# An antibody Fv against a Paenibacillus HNH endonuclease

The surface our antibody covers is mostly one loop of an HNH endonuclease from Paenibacillus, together with the strands on either side. It mixes charged side chains, lysines especially, with hydrophobic ones. Every structure and binding effect we discuss is a prediction, and nothing has been measured.

Here is the target: MDPSEDRCECCGRSGVETTIHHLTPKEYGGVKLPTALLCIPCHRHIHHLFTNKQLIDLELTTISALQLNPAMQSFIRWIRKTPPGTIPKSRKSRNVRRRR

And here is the starting Fv: VH: EVKLQESGGGLVQPGGSMKLSCVASGFTFSRADASWVRQSPEKGLEWVAEIEIKRKNYATHYAESVKGKFIISRDDSKSRLYLQMNSLRAEDTGIYYCVLLRQGQILEEYWGQGTSVTVSS VL: DIQLTQSPAFMAASPGEKVTITCSVSSSPKGGVMHWYQQKSETSPKPWIYGTSNLFSGVPVRFSGSGSGTSYSLTISSMEAEDAATYYCQQYYNNQYTFGGGTKLEIK

A model of the two together, with the target as the first chain:
């Protein structure tokens, strides 16, 4: 099967560019463990919300666990209203990091 | 049929340099993370270096024992993996294997037959 | 850096015996897993078990893997002559792959 499908396994949007996310972080031994294809916004947001240690400690190591996480659910609802390929406005408009 | 073929090994004097090559066929090389692993009777299996796929920005990682001496690289258009080895020492002697790892719906890991490197005066 | 210690270094088993090979980790990150390789004379290592307990395609079901934290095992429920080989454990952590020293398993 050719993985030419451009569907994000997190938000479910089609026609998006996807990247490989290691569901168990590589630094915690996730090499050779399951991965997921995620759109760029979903992949970046996971790492915005959670450190690799938090992903392990909170057991956010499956797509189902990520989709059930309240902060991720909020982001998924928001990104599903966004056309494929759109970059989040806050970062684009000022080129300012959203560090807190 | 997947085939990995290493080449470039041989005898080299201490302090010398050598470049190993691995060519892949029957497999989409550009979708696999690539590594070199060496084996000797004294140290057994020892990972040497890894270079990741383009989606991961071709990130490289090295074993501490070879950091600063060896350079891993890849050419996806030629389905080739390389290892430039410099400042070679006797402890770098061994069989060097090309290893490809692709993680999709199915985990695929392939090893070549190895190429022998001997560092001896 | 982590160190993997395999035990025993050598063993022999009769056909039908249960075989257990262990791999100890000097320090363990939470959520760690172990991978295993089989190597026979004059051949390259073969991927055998990944993610602690998952068999690669073609690996006989008499093989199993288990463990967590600092202790992992490869088990053969009933030894067969073709299982004679050297087995290596391997772990990835913090951008480093580490192999165990190997366990040479012979048939009696």
């Amino acid at each position: 099967m050719d993985p030419s499908e451009d569907r994000c396994e997190c938000c479910g949007r089609s026609g998006v560019e996807t990247t490989i996310h290691h569901l168990t972080p590589k630094e915690y031994g996730g090499v050779k463990l399951p991965t997921a294809l995620l759109c760029i916004p979903c992949h970046r947001h996971i790492h915005h919300l959670f450190t690799n240690k938090q992903l392990i400690d909170l057991e956010l190591t499956t797509i189902s666990a990520l989709q059930l996480n309240p902060a991720m659910q909020s982001f998924i609802r928001w990104i599903r209203k966004t056309p494929p390929g759109t970059i989040p406005k806050s970062r684009k408009s000022r080129n300012v990091r959203r560090r807190r | 049929e997947v085939k990995l073929q290493e080449s470039g090994g041989g005898l080299v004097q201490p302090g010398g340099s050598m470049k190993l090559s691995c060519v892949a066929s029957g497999f989409t090389f550009s979708r696999a993370d690539a590594s070199w692993v060496r084996q000797s009777p004294e140290k057994g299996l020892e990972w040497v270096a890894e270079i990741e796929i383009k989606r991961k920005n071709y990130a490289t990682h090295y074993a501490e024992s070879v950091k600063g001496k060896f350079i891993i690289s890849r050419d996806d258009s030629k389905s080739r993996l390389y290892l430039q080895m410099n400042s070679l020492r006797a402890e770098d002697t061994g069989i060097y294997y090309c290893v490809l790892l692709r993680q999709g719906q199915i985990l695929e890991e392939y090893w070549g037959q190895g190429t022998s490197v001997t560092v001896s005066s | 850096d982590i160190q993997l210690t395999q035990s025993p270094a050598f063993m022999a088993a009769s056909p039908g015996e249960k075989v257990t090979i262990t791999c100890s980790v000097s320090s363990s990150p939470k959520g760690g897993v172990m991978h295993w390789y089989q190597q026979k004379s004059e051949t390259s290592p073969k991927p055998w078990i990944y993610g602690t307990s998952n068999l690669f395609s073609g690996v006989p079901v008499r093989f199993s893997g288990s463990g967590s934290g600092t202790s992992y095992s490869l088990t053969i429920s009933s030894m067969e002559a073709e299982d004679a080989a050297t087995y290596y454990c391997q772990q990835y952590y913090n951008n480093q792959y580490t192999f165990g020293g190997g366990t040479k398993l012979e048939i009696k």

Numbering is sequential along each chain, and antibody residues are labelled heavy or light. At the outset, target Lys32 is surrounded by heavy CDR-H3 and several light-chain residues, while target Lys26 forms a salt bridge with heavy Glu52. Each mutant is made from, and compared with, the reference: the best design up to that point.

## 1. Heavy D33L

With heavy D33L, predicted affinity is essentially unchanged. This CDR-H1 position only grazes target Lys26, whether it holds aspartate or leucine, so its charge seems to contribute little. We keep the reference.

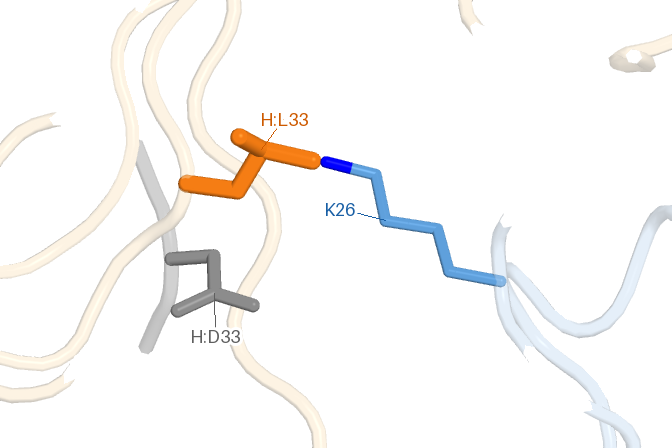
Heavy D33L beside target Lys26, with the old side chain gray, the new one orange and target residues blue. In every panel, a dashed line is a polar contact in that particular model; the text follows the consensus of the predictions, so the two can differ.

## 2. Heavy E52M and light G51L

Together, heavy E52M and light G51L are expected to reduce affinity. Methionine cannot make the salt bridge from heavy Glu52 to target Lys26, and leucine adds bulk in CDR-L2, where glycine just brushes target Leu33. The mutant cannot be placed reliably on the target, and either substitution could be responsible.

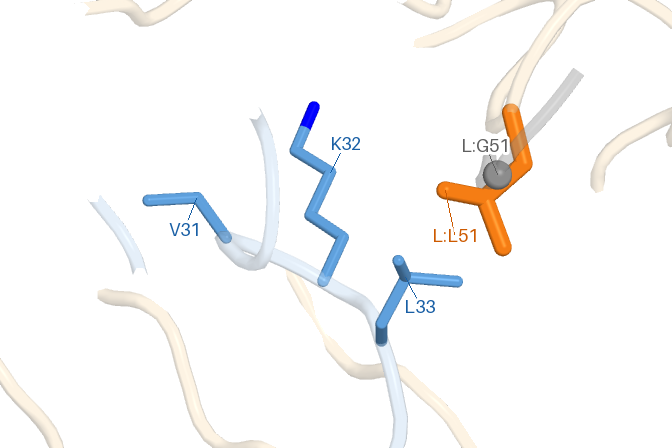
Light G51L with target Val31, Lys32 and Leu33.

## 3. Light G51L

The modelled interface deteriorates with light G51L alone, and again the binding mode is uncertain. So this substitution is enough to do harm. Perhaps there is no room for a large side chain near target Leu33, or the CDR needs glycine's backbone freedom.

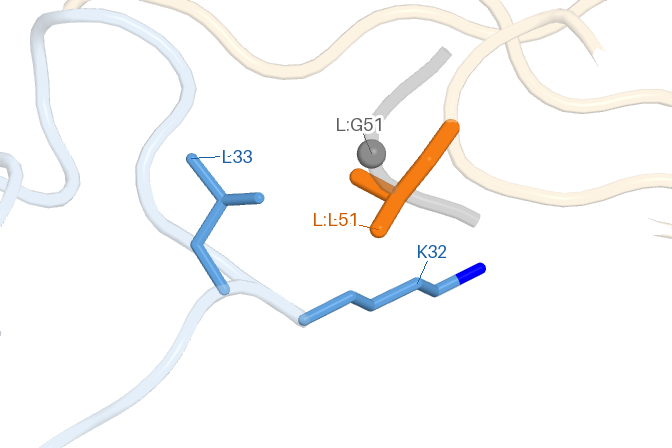
Light G51L next to target Lys32 and Leu33.

## 4. Heavy I53S and light Y92R

Pairing heavy I53S with light Y92R is expected to reduce affinity, and no dependable complex emerges. Heavy Ile53 has no consistent partner, but light Tyr92, in CDR-L3, rests against target Lys26 and Val31. An arginine near that lysine could be repelled, although we cannot separate the two substitutions.

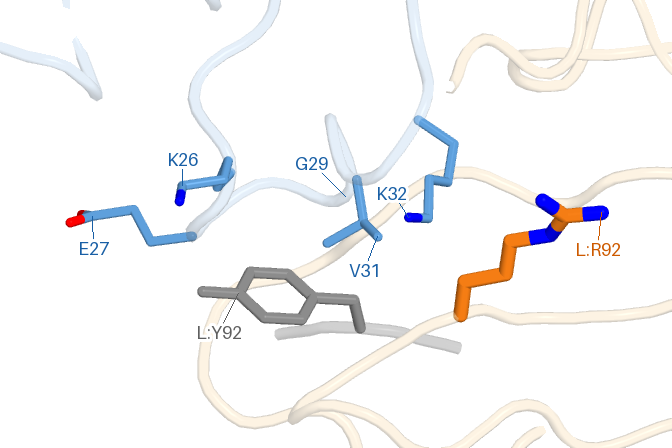
Light Y92R among target Lys26, Glu27, Gly29, Val31 and Lys32.

## 5. Heavy L101I and light G51E

With heavy L101I and light G51E, the modelled interface deteriorates and its geometry becomes uncertain. Heavy Leu101 lies against target Lys32, and isoleucine moves its branch closer to the backbone. Glutamate, meanwhile, brings bulk and charge near target Leu33. Either could hurt, and we keep neither.

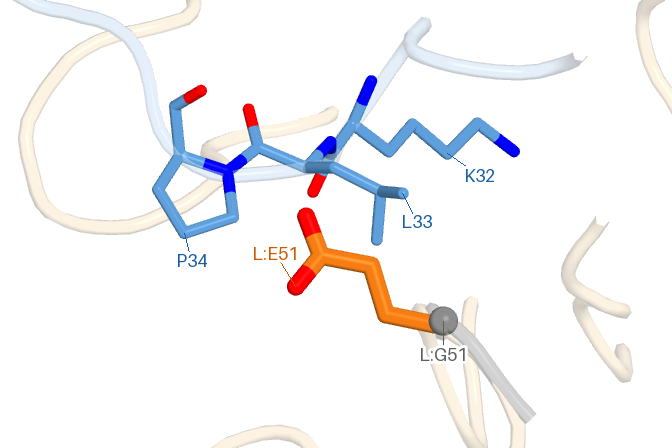
Light G51E, laid onto the reference pose, with target Lys32, Leu33 and Pro34.

## 6. Heavy K56D

Heavy K56D is expected to reduce affinity. Heavy Lys56, in CDR-H2, sits close to target Lys26, so on paper a charge reversal turns repulsion into attraction. Yet the mutant finds no well-defined binding mode. The contacts do not explain why, but clearly nearby charges alone are an unreliable guide.

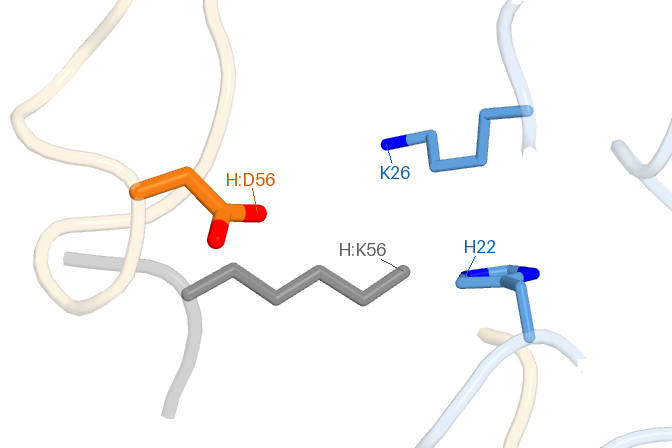
Heavy K56D near target His22 and Lys26.

## 7. Heavy R55I

Heavy R55I leaves the modelled interface about as good as before. Arginine and isoleucine both lean on target Thr19, suggesting that in this arrangement the CDR-H2 position mainly supplies nonpolar surface. The reference stands.

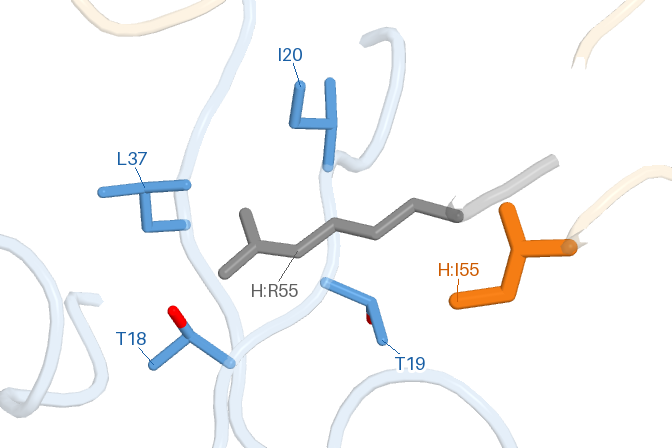
Heavy R55I with target Thr18, Thr19, Ile20 and Leu37.

## 8. Heavy I53K

Heavy I53K is expected to enhance affinity. The isoleucine has no lasting contact and the lysine only skims target Ile20, but the antibody shifts on the target. Heavy Arg31 gains a salt bridge to target Asp2, and heavy Arg55 gains one to target Glu5, plus hydrogen bonding to target Thr18.

In exchange, light Lys30 leaves target Ile56, light Val33 leaves target Leu33, and light Asn94 loses its backbone hydrogen bond to target Glu27. The benefit seems indirect, coming from a better match with the target's acidic N-terminus. This mutant becomes the reference.

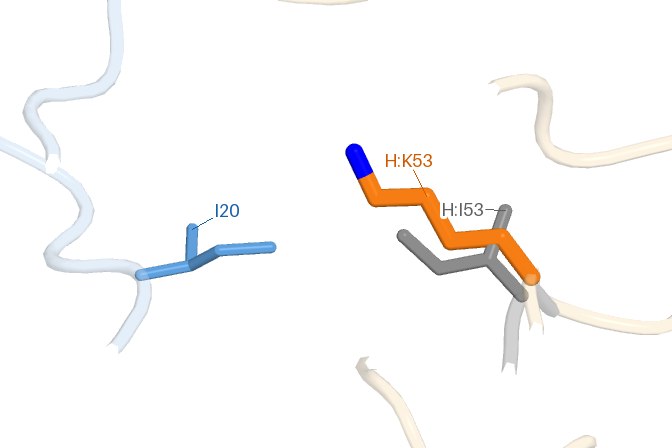
Heavy I53K near target Ile20, with the old binder laid onto the new pose.

## 9. Light K30M and light G51K

Light K30M with light G51K is expected to reduce affinity sharply, leaving no trustworthy model of the complex. Light Lys30, in CDR-L1, now forms a salt bridge with target Glu27 and lies along target Tyr28. Methionine keeps the length but loses the charge. Since light Gly51 is also replaced, we cannot judge that loss by itself.

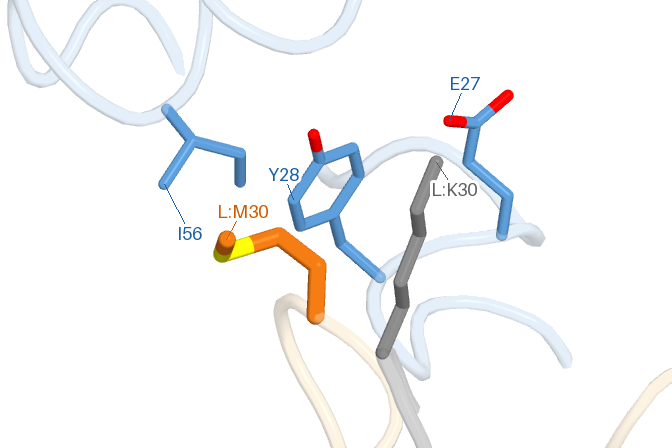
Light K30M, laid onto the reference pose, with target Glu27, Tyr28 and Ile56.

## 10. Light V33S

The modelled interface deteriorates with light V33S. Valine fits against target Gly29, whereas the smaller, polar serine makes only glancing contact with target Gly29 and Leu33. Heavy Gln103 picks up contact with target Leu33, apparently too little to compensate. This CDR-L1 position seems to need hydrophobic bulk.

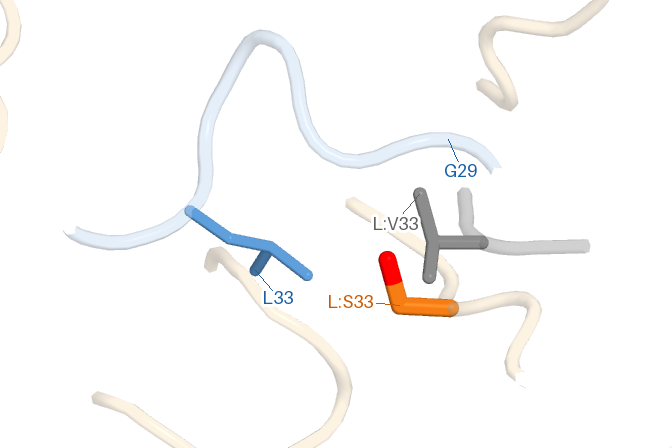
Light V33S beside target Gly29 and Leu33.

## 11. Light G31F and light G51D

When light G31F joins light G51D, the modelled interface deteriorates severely and the antibody has no reliable placement. Light Gly31 lies at the fringe of target Glu27, Tyr28 and Gly29, where a ring might crowd the loop. But every mutant replacing light Gly51 has fared worse, which makes the aspartate a strong suspect.

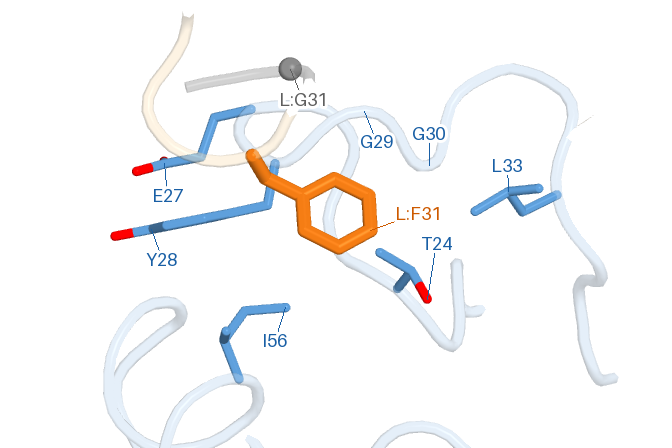
Light G31F, laid onto the reference pose, with target residues including Glu27, Tyr28, Gly29 and Ile56.

## 12. Heavy E52N

Heavy E52N has little effect on predicted affinity. The salt bridge to target Lys26 disappears, and asparagine finds no regular partner. That bridge therefore looks dispensable, perhaps because its attraction barely repays the cost of stripping water from the charges. The reference stays.

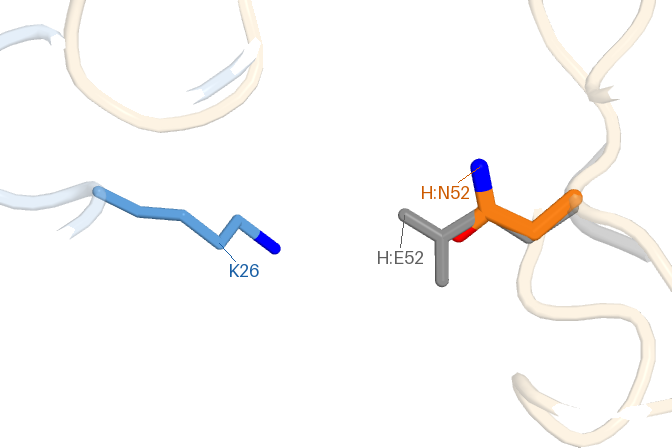
Heavy E52N and target Lys26.

## 13. Heavy R55K and heavy G104S

The modelled interface improves with heavy R55K and heavy G104S. Lysine preserves the arginine's salt bridge to target Glu5, its hydrogen bonding to target Thr18 and its contact with target Ile20. It also nestles against target Thr18 and Leu37, so the slimmer side chain may fit better.

In CDR-H3, serine, like the glycine, only grazes target Pro34 and Thr35. The contacts point toward the lysine without proving its role, and both substitutions enter the reference.

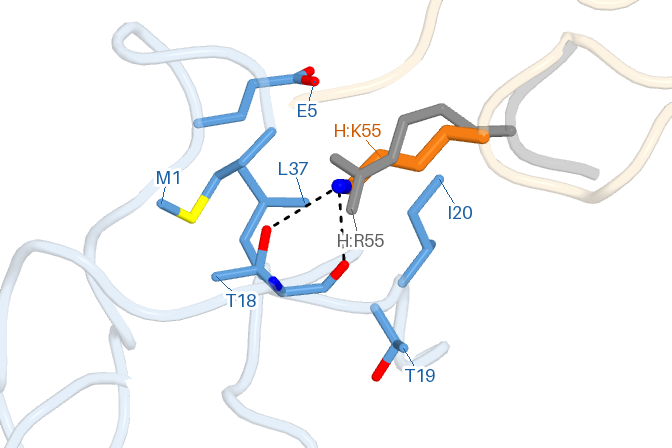
Heavy R55K with target residues including Glu5, Thr18, Ile20 and Leu37.

## 14. Light G31Y and light Y92I

Combining light G31Y and light Y92I leaves predicted affinity about level. The new tyrosine reaches target Ile56, while isoleucine keeps contact with target Val31 and trades target Lys26 for Lys32. Elsewhere, heavy Lys56 gains a hydrogen bond to target His22, but light Lys30 loses its bridge to target Glu27.

Gains and losses may cancel, and the reference is unchanged. We do learn that light position 31 can accommodate a ring.

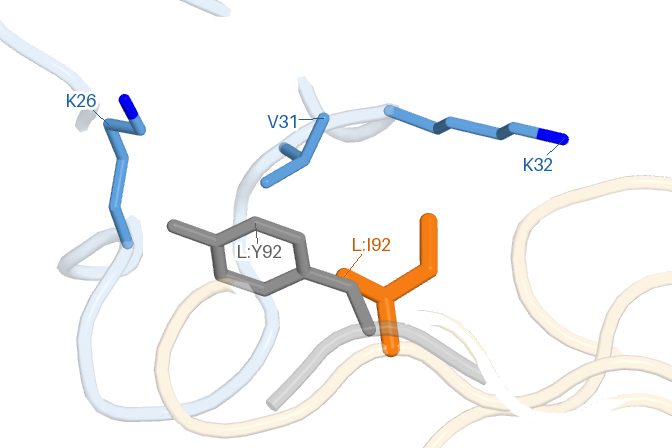
Light Y92I with target Lys26, Val31 and Lys32.

## 15. Heavy R31H and heavy L101F

Heavy R31H and heavy L101F together are expected to enhance affinity substantially. Histidine gives up the salt bridge to target Asp2, keeps the hydrogen bond to target Ser4 and settles against target Glu5. Phenylalanine, like leucine, contacts target Lys32, but offers a flat aromatic face that can suit both a lysine's hydrocarbon chain and its charge.

Around them, heavy Glu50 gains a salt bridge to target Lys32, and heavy Gln103 a backbone hydrogen bond to target Thr35. There are costs: heavy Lys55 loses target Glu5, heavy Leu107 leaves target Lys32, and heavy Lys56 approaches that like charge. We cannot divide the credit here, and both substitutions go forward into the reference.

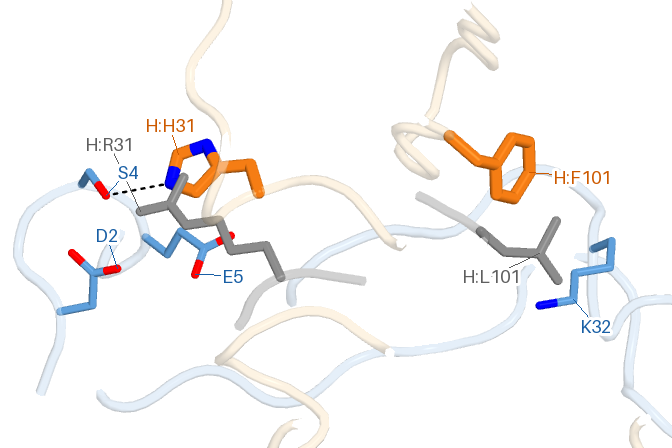
Heavy R31H and heavy L101F with target Asp2, Ser4, Glu5 and Lys32.

## 16. Heavy D33N and light Y97A

With heavy D33N and light Y97A, the modelled interface deteriorates markedly. Light Tyr97, in CDR-L3, both flanks target Lys32 and hydrogen-bonds to it; alanine does neither. Asparagine loses the aspartate's faint contact with the same lysine, and heavy Glu50 and Gln103 let go of it too.

The pocket seems to come apart. The missing tyrosine is the likelier cause, though the lost negative charge may contribute.

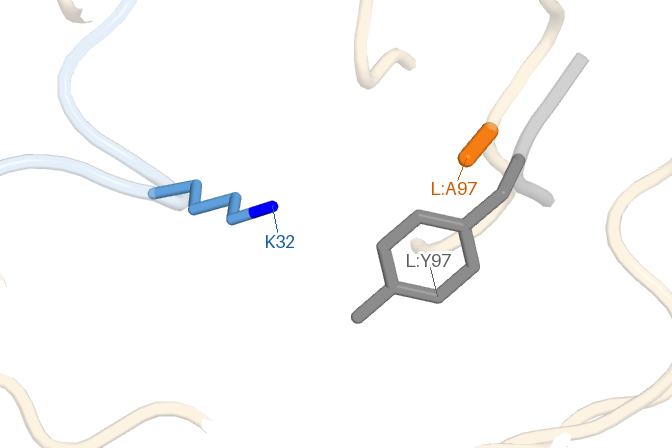
Light Y97A at target Lys32.

## 17. Heavy H31R and heavy S104G

Restoring two original residues, through heavy H31R and heavy S104G, makes no clear difference to predicted affinity. Arginine regains the salt bridge to target Asp2 and still hydrogen-bonds to target Ser4. Glycine makes the same backbone hydrogen bond to target Thr35 that serine does.

Unless these reversions offset each other, heavy Lys55 and Phe101 probably account for the gains in mutants 13 and 15. We retain the reference.

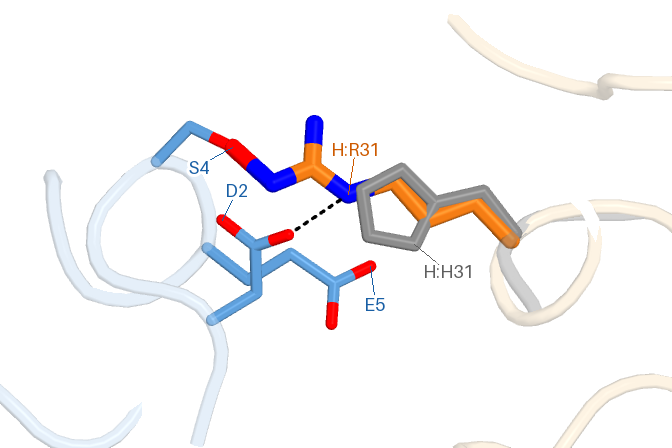
Heavy H31R with target Asp2, Ser4 and Glu5.

## 18. Light G31L and light V33L

The modelled interface holds steady with light G31L and light V33L. Light Leu31 trades glycine's backbone hydrogen bond to target Gly29 for contact with target Glu27 and Tyr28, and light Leu33 fits more fully against target Gly29 and Leu33. However, light Lys30 loses target Glu27 and Tyr28. The added hydrophobic contact seems merely to replace what is lost, so neither substitution is kept.

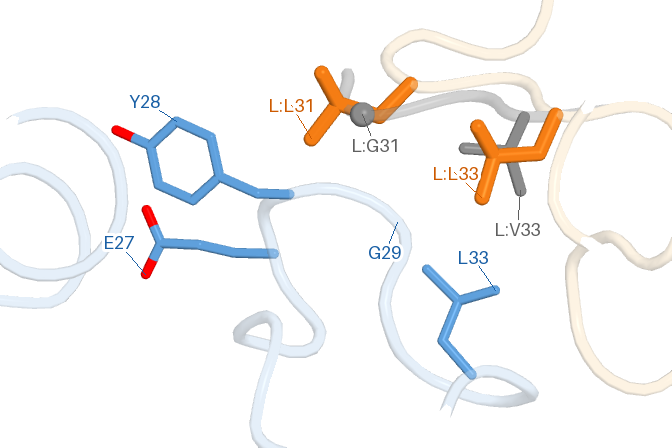
Light G31L and light V33L with target Glu27, Tyr28, Gly29 and Leu33.

## What this target wants

The best design is mutant 15, carrying heavy R31H, I53K, R55K, L101F and G104S with the original light chain. Its interface is modelled with confidence, and its predicted affinity is far better than at the start.

Its sequence is: VH: EVKLQESGGGLVQPGGSMKLSCVASGFTFSHADASWVRQSPEKGLEWVAEIEKKKKNYATHYAESVKGKFIISRDDSKSRLYLQMNSLRAEDTGIYYCVLFRQSQILEEYWGQGTSVTVSS VL: DIQLTQSPAFMAASPGEKVTITCSVSSSPKGGVMHWYQQKSETSPKPWIYGTSNLFSGVPVRFSGSGSGTSYSLTISSMEAEDAATYYCQQYYNNQYTFGGGTKLEIK

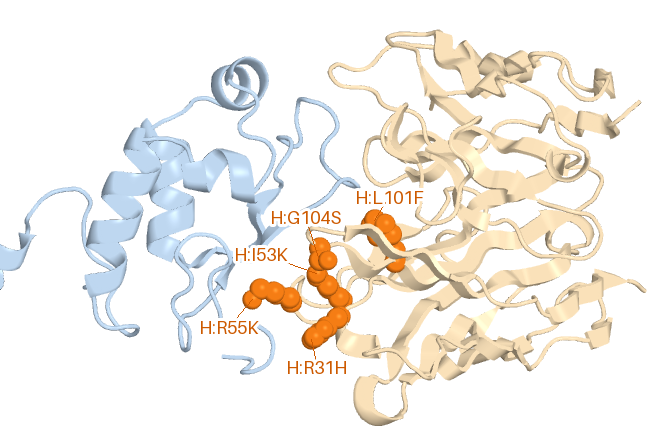
The final complex, with the target pale blue, the binder pale orange and side chains that differ from the start as orange spheres.

Above all, the predictions favor enclosing target Lys32 with aromatic side chains and polar partners: heavy Phe101, light Tyr92 and light Tyr97 around it, and heavy Glu50 answering its charge. Alongside, heavy Gln103, Ser104 and Gln105 hydrogen-bond through their backbones to target Thr35, and heavy Leu107 supplies hydrophobic cover for target Leu33 and Pro34.

In CDR-H2, they favor lysine at heavy 53, apparently for the pose it brings, and at heavy 55, where it hydrogen-bonds to target Thr18 and rests on target Ile20 and Leu37. Heavy 31 can reach target Ser4 with either histidine or arginine, and light 33 prefers a hydrophobic side chain near target Gly29.

They argue against replacing light Gly51, putting serine at light 33 or aspartate at heavy 56, and, less certainly, trimming light Tyr97 or putting arginine at light 92. Salt bridges to target Asp2, Lys26 and Glu27 appear negotiable; the pocket around target Lys32 is the part to protect.